Mutating a minibinder against a ParB/Sulfiredoxin domain-containing protein

The starting design was an 82-residue, three-helix minibinder, modelled against a ParB/Sulfiredoxin domain-containing protein from Pseudomonadota.

Target sequence: MQTISSQHFLDDDIVAAKLAAQDFEVSVSPEFEFDGQVIRVVLDGHHSLAAAKLAGVEPEWVTADATKNDTVALLERGDIETFLEATWGDGDYYNVDTKECVW

Starting binder sequence: QDRALEEILYRLYLGFKEKHELKLRREEQQASGLASPEERAAVQRRIDSVKATLIRLFREARARDPKYTFIDLKKIFKKLFQ

The predicted pose of the binder on its target:
């Protein structure tokens, strides 16, 4: 299973604030299979993820609930292409652990 | 040849080029520290607007030729602006 993000730009001041507050909560999608891989997408908390990496700690992963998130509901219906469009940030999807570009 | 599809692909190219240029400007603003919060927000709004246009164009391309998926088109235009 890979955790991926398509958000590359981060505000350095916000990352520093998250680190100082030790706010490492990261929202992710449920796992799904796409292109022969099992993945989950970072939905929110990109600055907290960067802060956790600076601190050398594991983020607090929170899986988003499809019943309260219309974007995650797309995955539940099997509409993966629309889900990826809706979660597309500012660049290529990459593995947040390895930094390798996935798409 | 489908001229409408060719026009959509050209507009995708222009959108990716503009998005790339805007992202470079955003990086420059952060590095300099000279841009006001309003100026930084304006660049971000333009990036978001171009992204919305690109998503609409992806859907239009797929409607004309179902083999043009969001991921495949993004891969094509990513290589052009590396």

Binder residues from all three helices (Phe16, Lys51, Leu54, Ile55, Phe58, Phe70 and Lys74) gathered around the target's Trp88. Helix 1 also reached the target's Phe9 and Asp90, helix 2 offered Arg59 and Arg62 to its Glu85, and helix 3 lay against its Phe34, Leu84, Asp92 and Trp103.

All structures here, and all verdicts on whether binding rose, fell or held, came from computation rather than measurement. Each mutant was built on and compared with the baseline, meaning the best design up to that point.

1. Checked in silico, R62E looked like a downgrade. Arg62, on binder helix 2, had formed a salt bridge with the target's Glu85, and the mutant could not be placed reliably on the target. Reversing the charge probably brought repulsion from Glu85 and nearby Glu81.

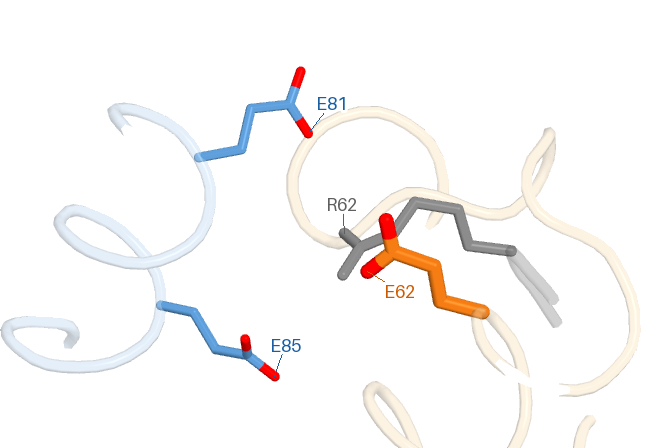
R62E near target Glu81 and Glu85, with the old side chain gray, the new one orange and target residues blue. These views use one predicted model apiece and draw its polar contacts as dashes; the description keeps to bonds found in a majority of the models.

2. With E27F, predicted binding went down. Glu27, on binder helix 1, had made no steady contact with the target, and the mutant's placement was uncertain, so the contacts did not explain the loss.

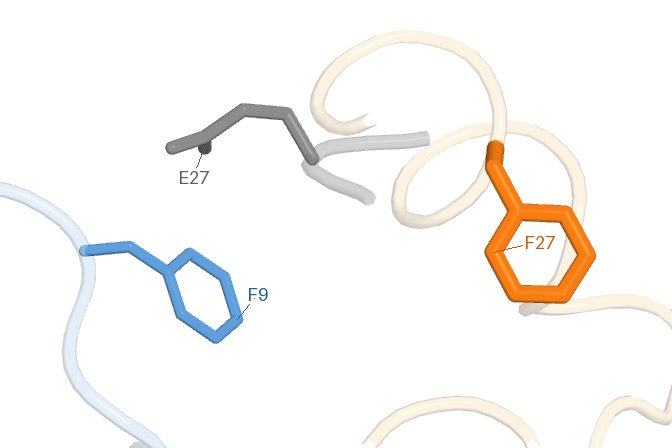
E27F laid onto the earlier design's pose, near target Phe9.

3. Introduced together, R59S and F70W lowered the predicted affinity. Binder Arg59 had paired with the target's Glu85, while Phe70, on helix 3, had nestled against target Leu84, Glu85 and Trp88. No dependable complex emerged. Serine cannot supply the charge and tryptophan may have been too bulky, but the two effects could not be separated.

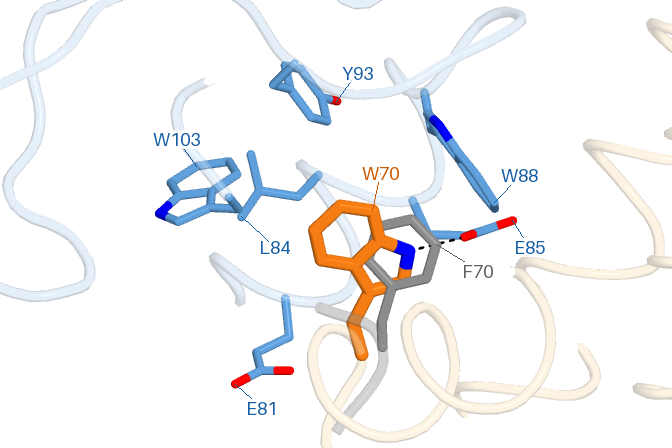
F70W among target Glu81, Leu84, Glu85, Trp88, Tyr93 and Trp103.

4. Given I55F and R62I, the mutant was expected to fall short of the baseline. On binder helix 2, Ile55 had rested against the target's Glu85 and Trp88, and Arg62 had bridged to Glu85. The binding mode became uncertain, perhaps through crowding by the new ring, loss of the positive charge, or both.

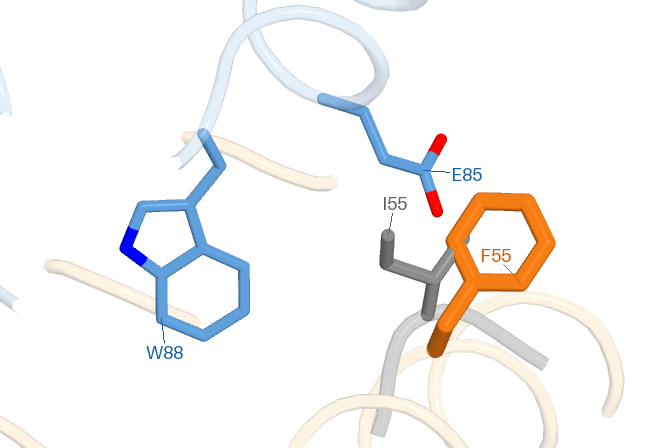
I55F beside target Glu85 and Trp88.

5. In the calculations, Q30L appeared to compromise binding. Gln30, on binder helix 1, had touched the target's Phe9 and hydrogen-bonded to its Leu10 backbone. A leucine side chain cannot make that bond, which may be why no convincing complex was found.

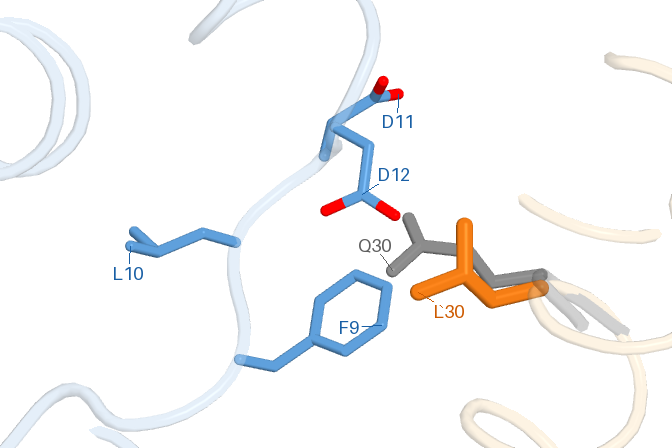
Q30L laid onto the earlier design's pose, near target Phe9, Leu10, Asp11 and Asp12.

6. Modelled together, R40Q and K75L looked like a step down. Arg40, on binder helix 2, had formed a salt bridge with the target's Asp11, and Lys75, on helix 3, had lain against its Trp103. The mutant had no reliable placement. Removing two positive charges facing an acidic target was a plausible cause, though neither mutation was tested alone.

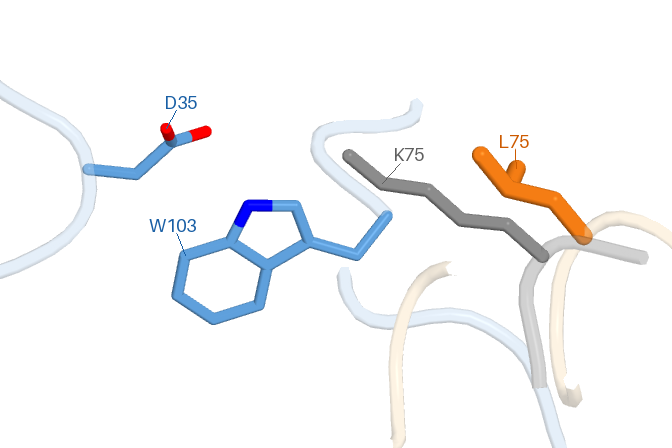
K75L laid onto the earlier design's pose, near target Asp35 and Trp103.

7. With R62K, predicted binding stayed about level. The salt bridge to the target's Glu85 disappeared, Lys62 found no steady partner, and binder Ile71 lost touch with target Phe34. Set beside R62E, this suggested that the charge at position 62 mattered more than that particular bridge. The baseline kept arginine.

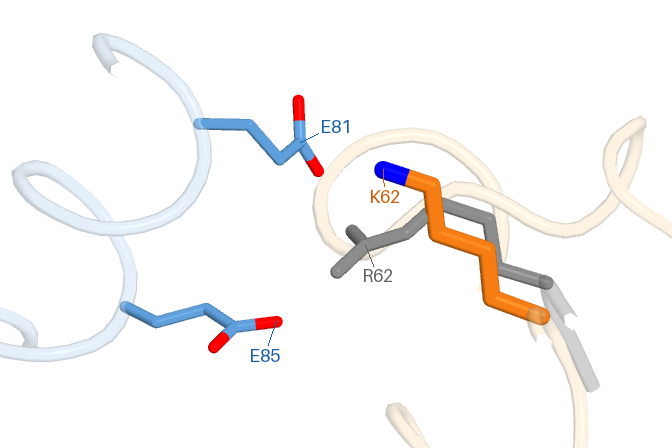
R62K near target Glu81 and Glu85.

8. Introduced together, T69S and K78F greatly improved the predicted affinity. Lys78, on binder helix 3, had made a salt bridge with the target's Asp92 and a hydrogen bond to its Trp103 backbone. Phe78 gave up both but packed against target Asp92, Cys101, Val102 and Trp103. In the binder loop, Ser69 only grazed target Glu81, where threonine had sat firmly. Elsewhere, binder Gln44 gained target Phe9 and Asp90, while binder Phe58 eased away from Trp88. The ring's broad nonpolar contact was the likelier source of the gain, though it was never isolated. Both mutations entered the baseline.

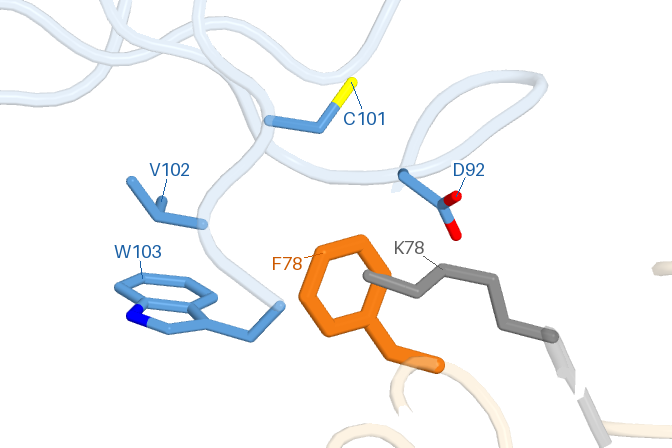
K78F with target Asp92, Cys101, Val102 and Trp103.

9. Given F16N and I71Q, the mutant was expected to fall far short of the baseline. Ile71, on binder helix 3, had contacted the target's Phe34, Leu84 and Trp103, with a backbone hydrogen bond to Glu81. Gln71 kept only Trp103. On binder helix 1, Phe16 had merely brushed target Trp88, whereas Asn16 lay against it and hydrogen-bonded to Glu85, but the whole binder sat differently. Those new contacts may not have repaid putting a polar amide on a hydrophobic patch.

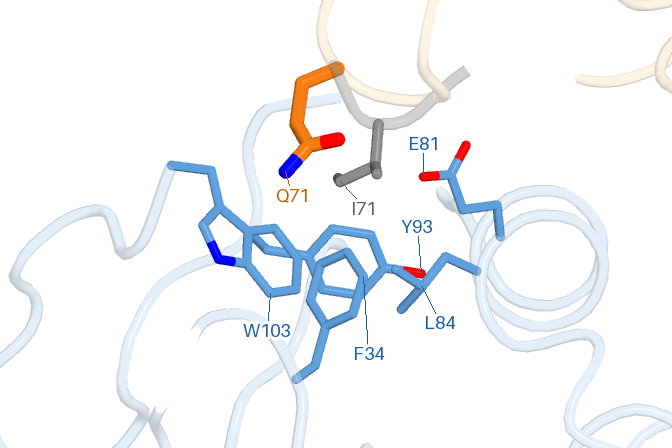
I71Q with target Phe34, Glu81, Leu84, Tyr93 and Trp103.

10. In the calculations, K19L appeared to boost binding. Lys19, on binder helix 1, had leaned on the target's Trp88 and hydrogen-bonded to its Asp90 backbone. Leu19 kept just the Trp88 contact, and binder Lys23 took up bonding to that backbone. Binder Glu27 and Gln30 gained target Phe9, while Gln44 lost its hold. Leucine probably suited the indole ring because it covers it without burying a charge. K19L joined the baseline.

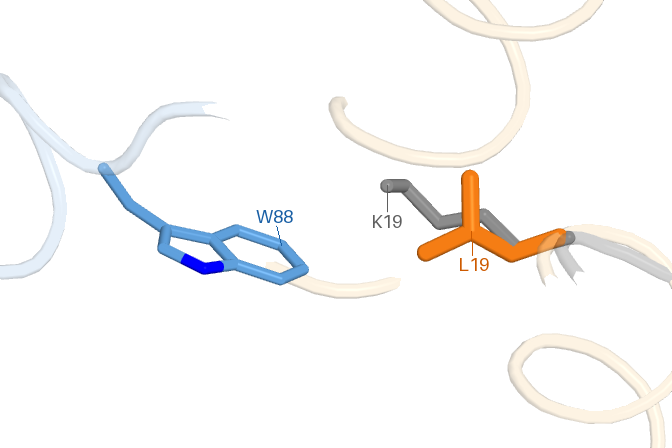
K19L beside target Trp88, with the old binder laid onto the new pose.

11. Checked in silico, L19A with I71F looked like a large downgrade. Binder Ala19 no longer reached the target's Trp88, and Phe71 kept target Phe34 and Leu84 but lost Trp103. Each mutation thus gave up a tryptophan contact, one apparently through shortness and the other through shape, and either could have driven the loss.

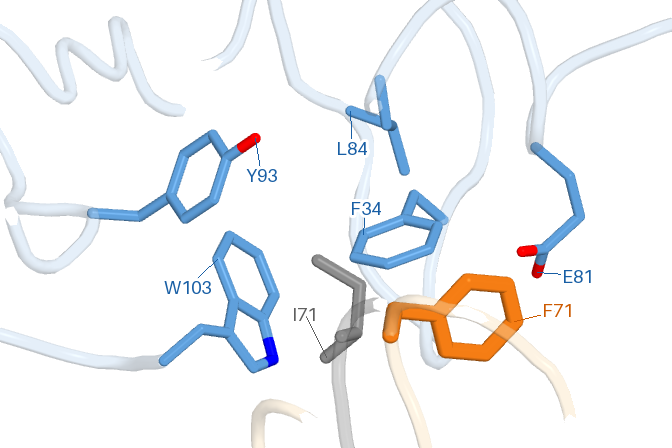
I71F with target Phe34, Glu81, Leu84, Tyr93 and Trp103.

12. With E27I and Q30Y, predicted binding fell. In this baseline, both binder residues had touched the target's Phe9, and Gln30 had hydrogen-bonded to its Leu10 and Asp12. Neither replacement made steady contact, and binder Arg40 lost its bridge to target Asp11. This loop seemed to suit the original polar pair better.

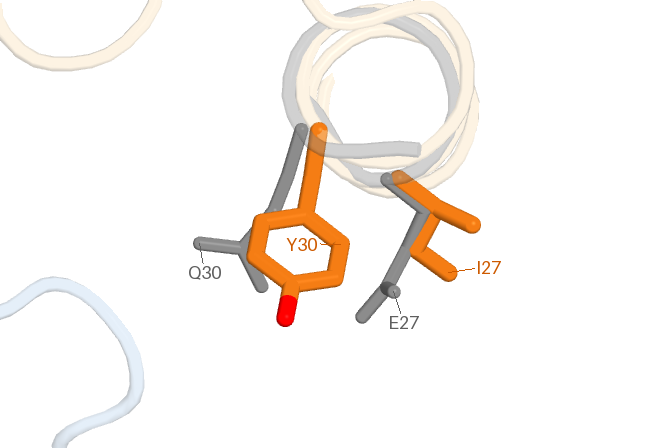
Q30Y and E27I, with the old binder laid onto the new pose and no target residue close enough to draw.

13. Introduced together on binder helix 2, A41R and F58M raised the predicted affinity. Position 41 made no steady contact before or after, and Met58 only skimmed the target's Trp88, much as Phe58 had. The binder shifted, however. Its Lys23 gained a salt bridge with target Asp92, its Arg26 traded target Phe9 for His8 and bonded to the Asp90 backbone, and its Phe16 left Trp88. The mutated residues' own contacts did not explain the gain, which may have come from the shift or the added positive charge. Both were carried forward.

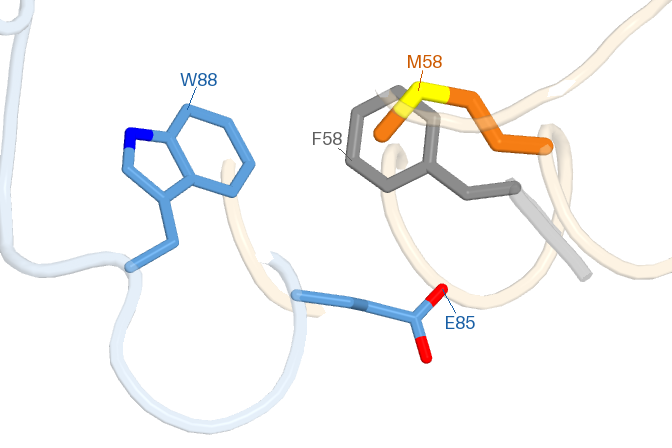
F58M near target Glu85 and Trp88.

14. Given R62Y and F70Y, the mutant was expected to bind far more weakly than the baseline. Binder Arg62 had by now paired with the target's Glu81, and Tyr62 found no steady partner. Tyr70 kept the contacts of Phe70 and added packing and a hydrogen bond with target Tyr93. The lost charge or the cost of burying a hydroxyl may have outweighed those additions.

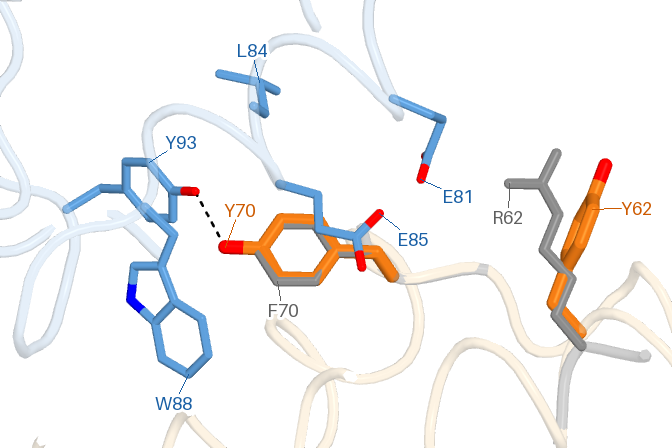
F70Y and R62Y with target Glu81, Leu84, Glu85, Trp88 and Tyr93.

15. In the calculations, R59K with F70V appeared to weaken binding severely. Binder Arg59 had bridged to the target's Glu85, and Phe70 had spanned its Leu84, Glu85 and Trp88. The mutant could not be placed with confidence. Since lysine retains the charge, suspicion fell more on the small valine, though the pair was not separated.

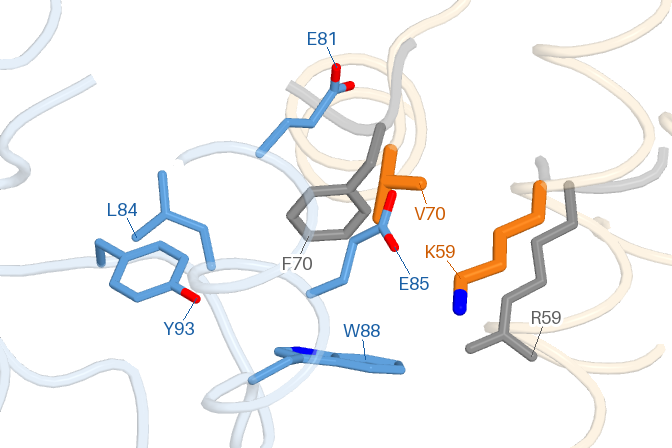
F70V and R59K with target Glu81, Leu84, Glu85, Trp88 and Tyr93.

16. Modelled together on binder helix 1, L14E and K23E looked like a wash. Position 14 stayed clear of the target. Glu23 replaced a salt bridge to target Asp92 with a like charge close by, so that bridge seemed dispensable, unless L14E or binder Ile71's renewed contact with target Trp103 compensated. Neither mutation was kept.

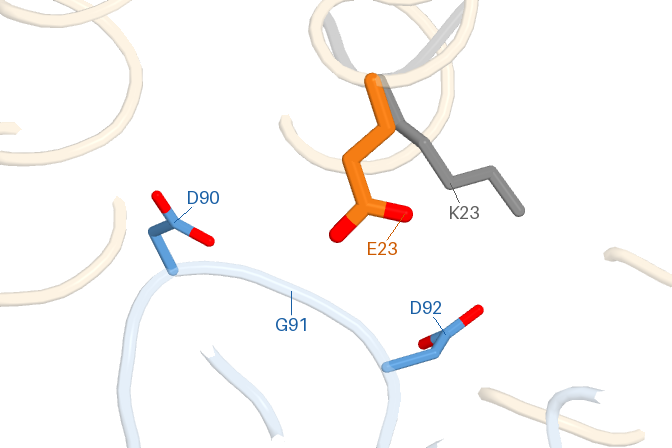
K23E near target Asp90, Gly91 and Asp92.

The best design overall was mutant 13, carrying K19L, A41R, F58M, T69S and K78F. Its modelled interface was confident, and it was predicted to bind far better than the starting design.

Final binder sequence: QDRALEEILYRLYLGFKELHELKLRREEQQASGLASPEERRAVQRRIDSVKATLIRLMREARARDPKYSFIDLKKIFFKLFQ

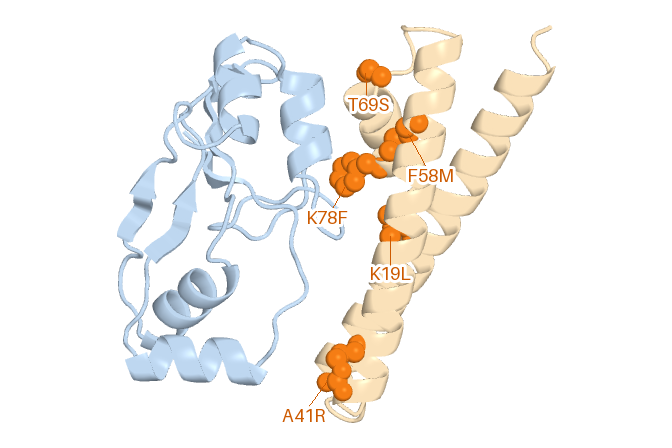
The final complex, with the target pale blue, the binder pale orange and side chains that differ from the start as orange spheres.

Taken together, the predictions favored well-fitted hydrophobic contacts bordered by positive charge. The target's Trp88 was central, met by binder Leu19, Ile55 and Phe70 and flanked by Lys51 and Lys74. Binder Ile71 covered target Phe34 and Leu84, and Phe78 covered Cys101 through Trp103. Around these, the favored design set Arg59 and Arg62 against target Glu85 and Glu81, Arg26 against Asp90, Arg40 against Asp12, Lys74 against Asp92 and Lys75 against Asp35. Lysine also served at 62, and the charge at 23 seemed negotiable.

The predictions argued against an acid at binder position 62, and against swapping the polar residues at 27 and 30 for hydrophobic or aromatic ones, although neither position made steady contact in the final complex. They also disfavored every mutant that shrank Leu19 or replaced Ile55, Phe70 or Ile71, but each of those carried a second mutation, so these cautions remained inferences.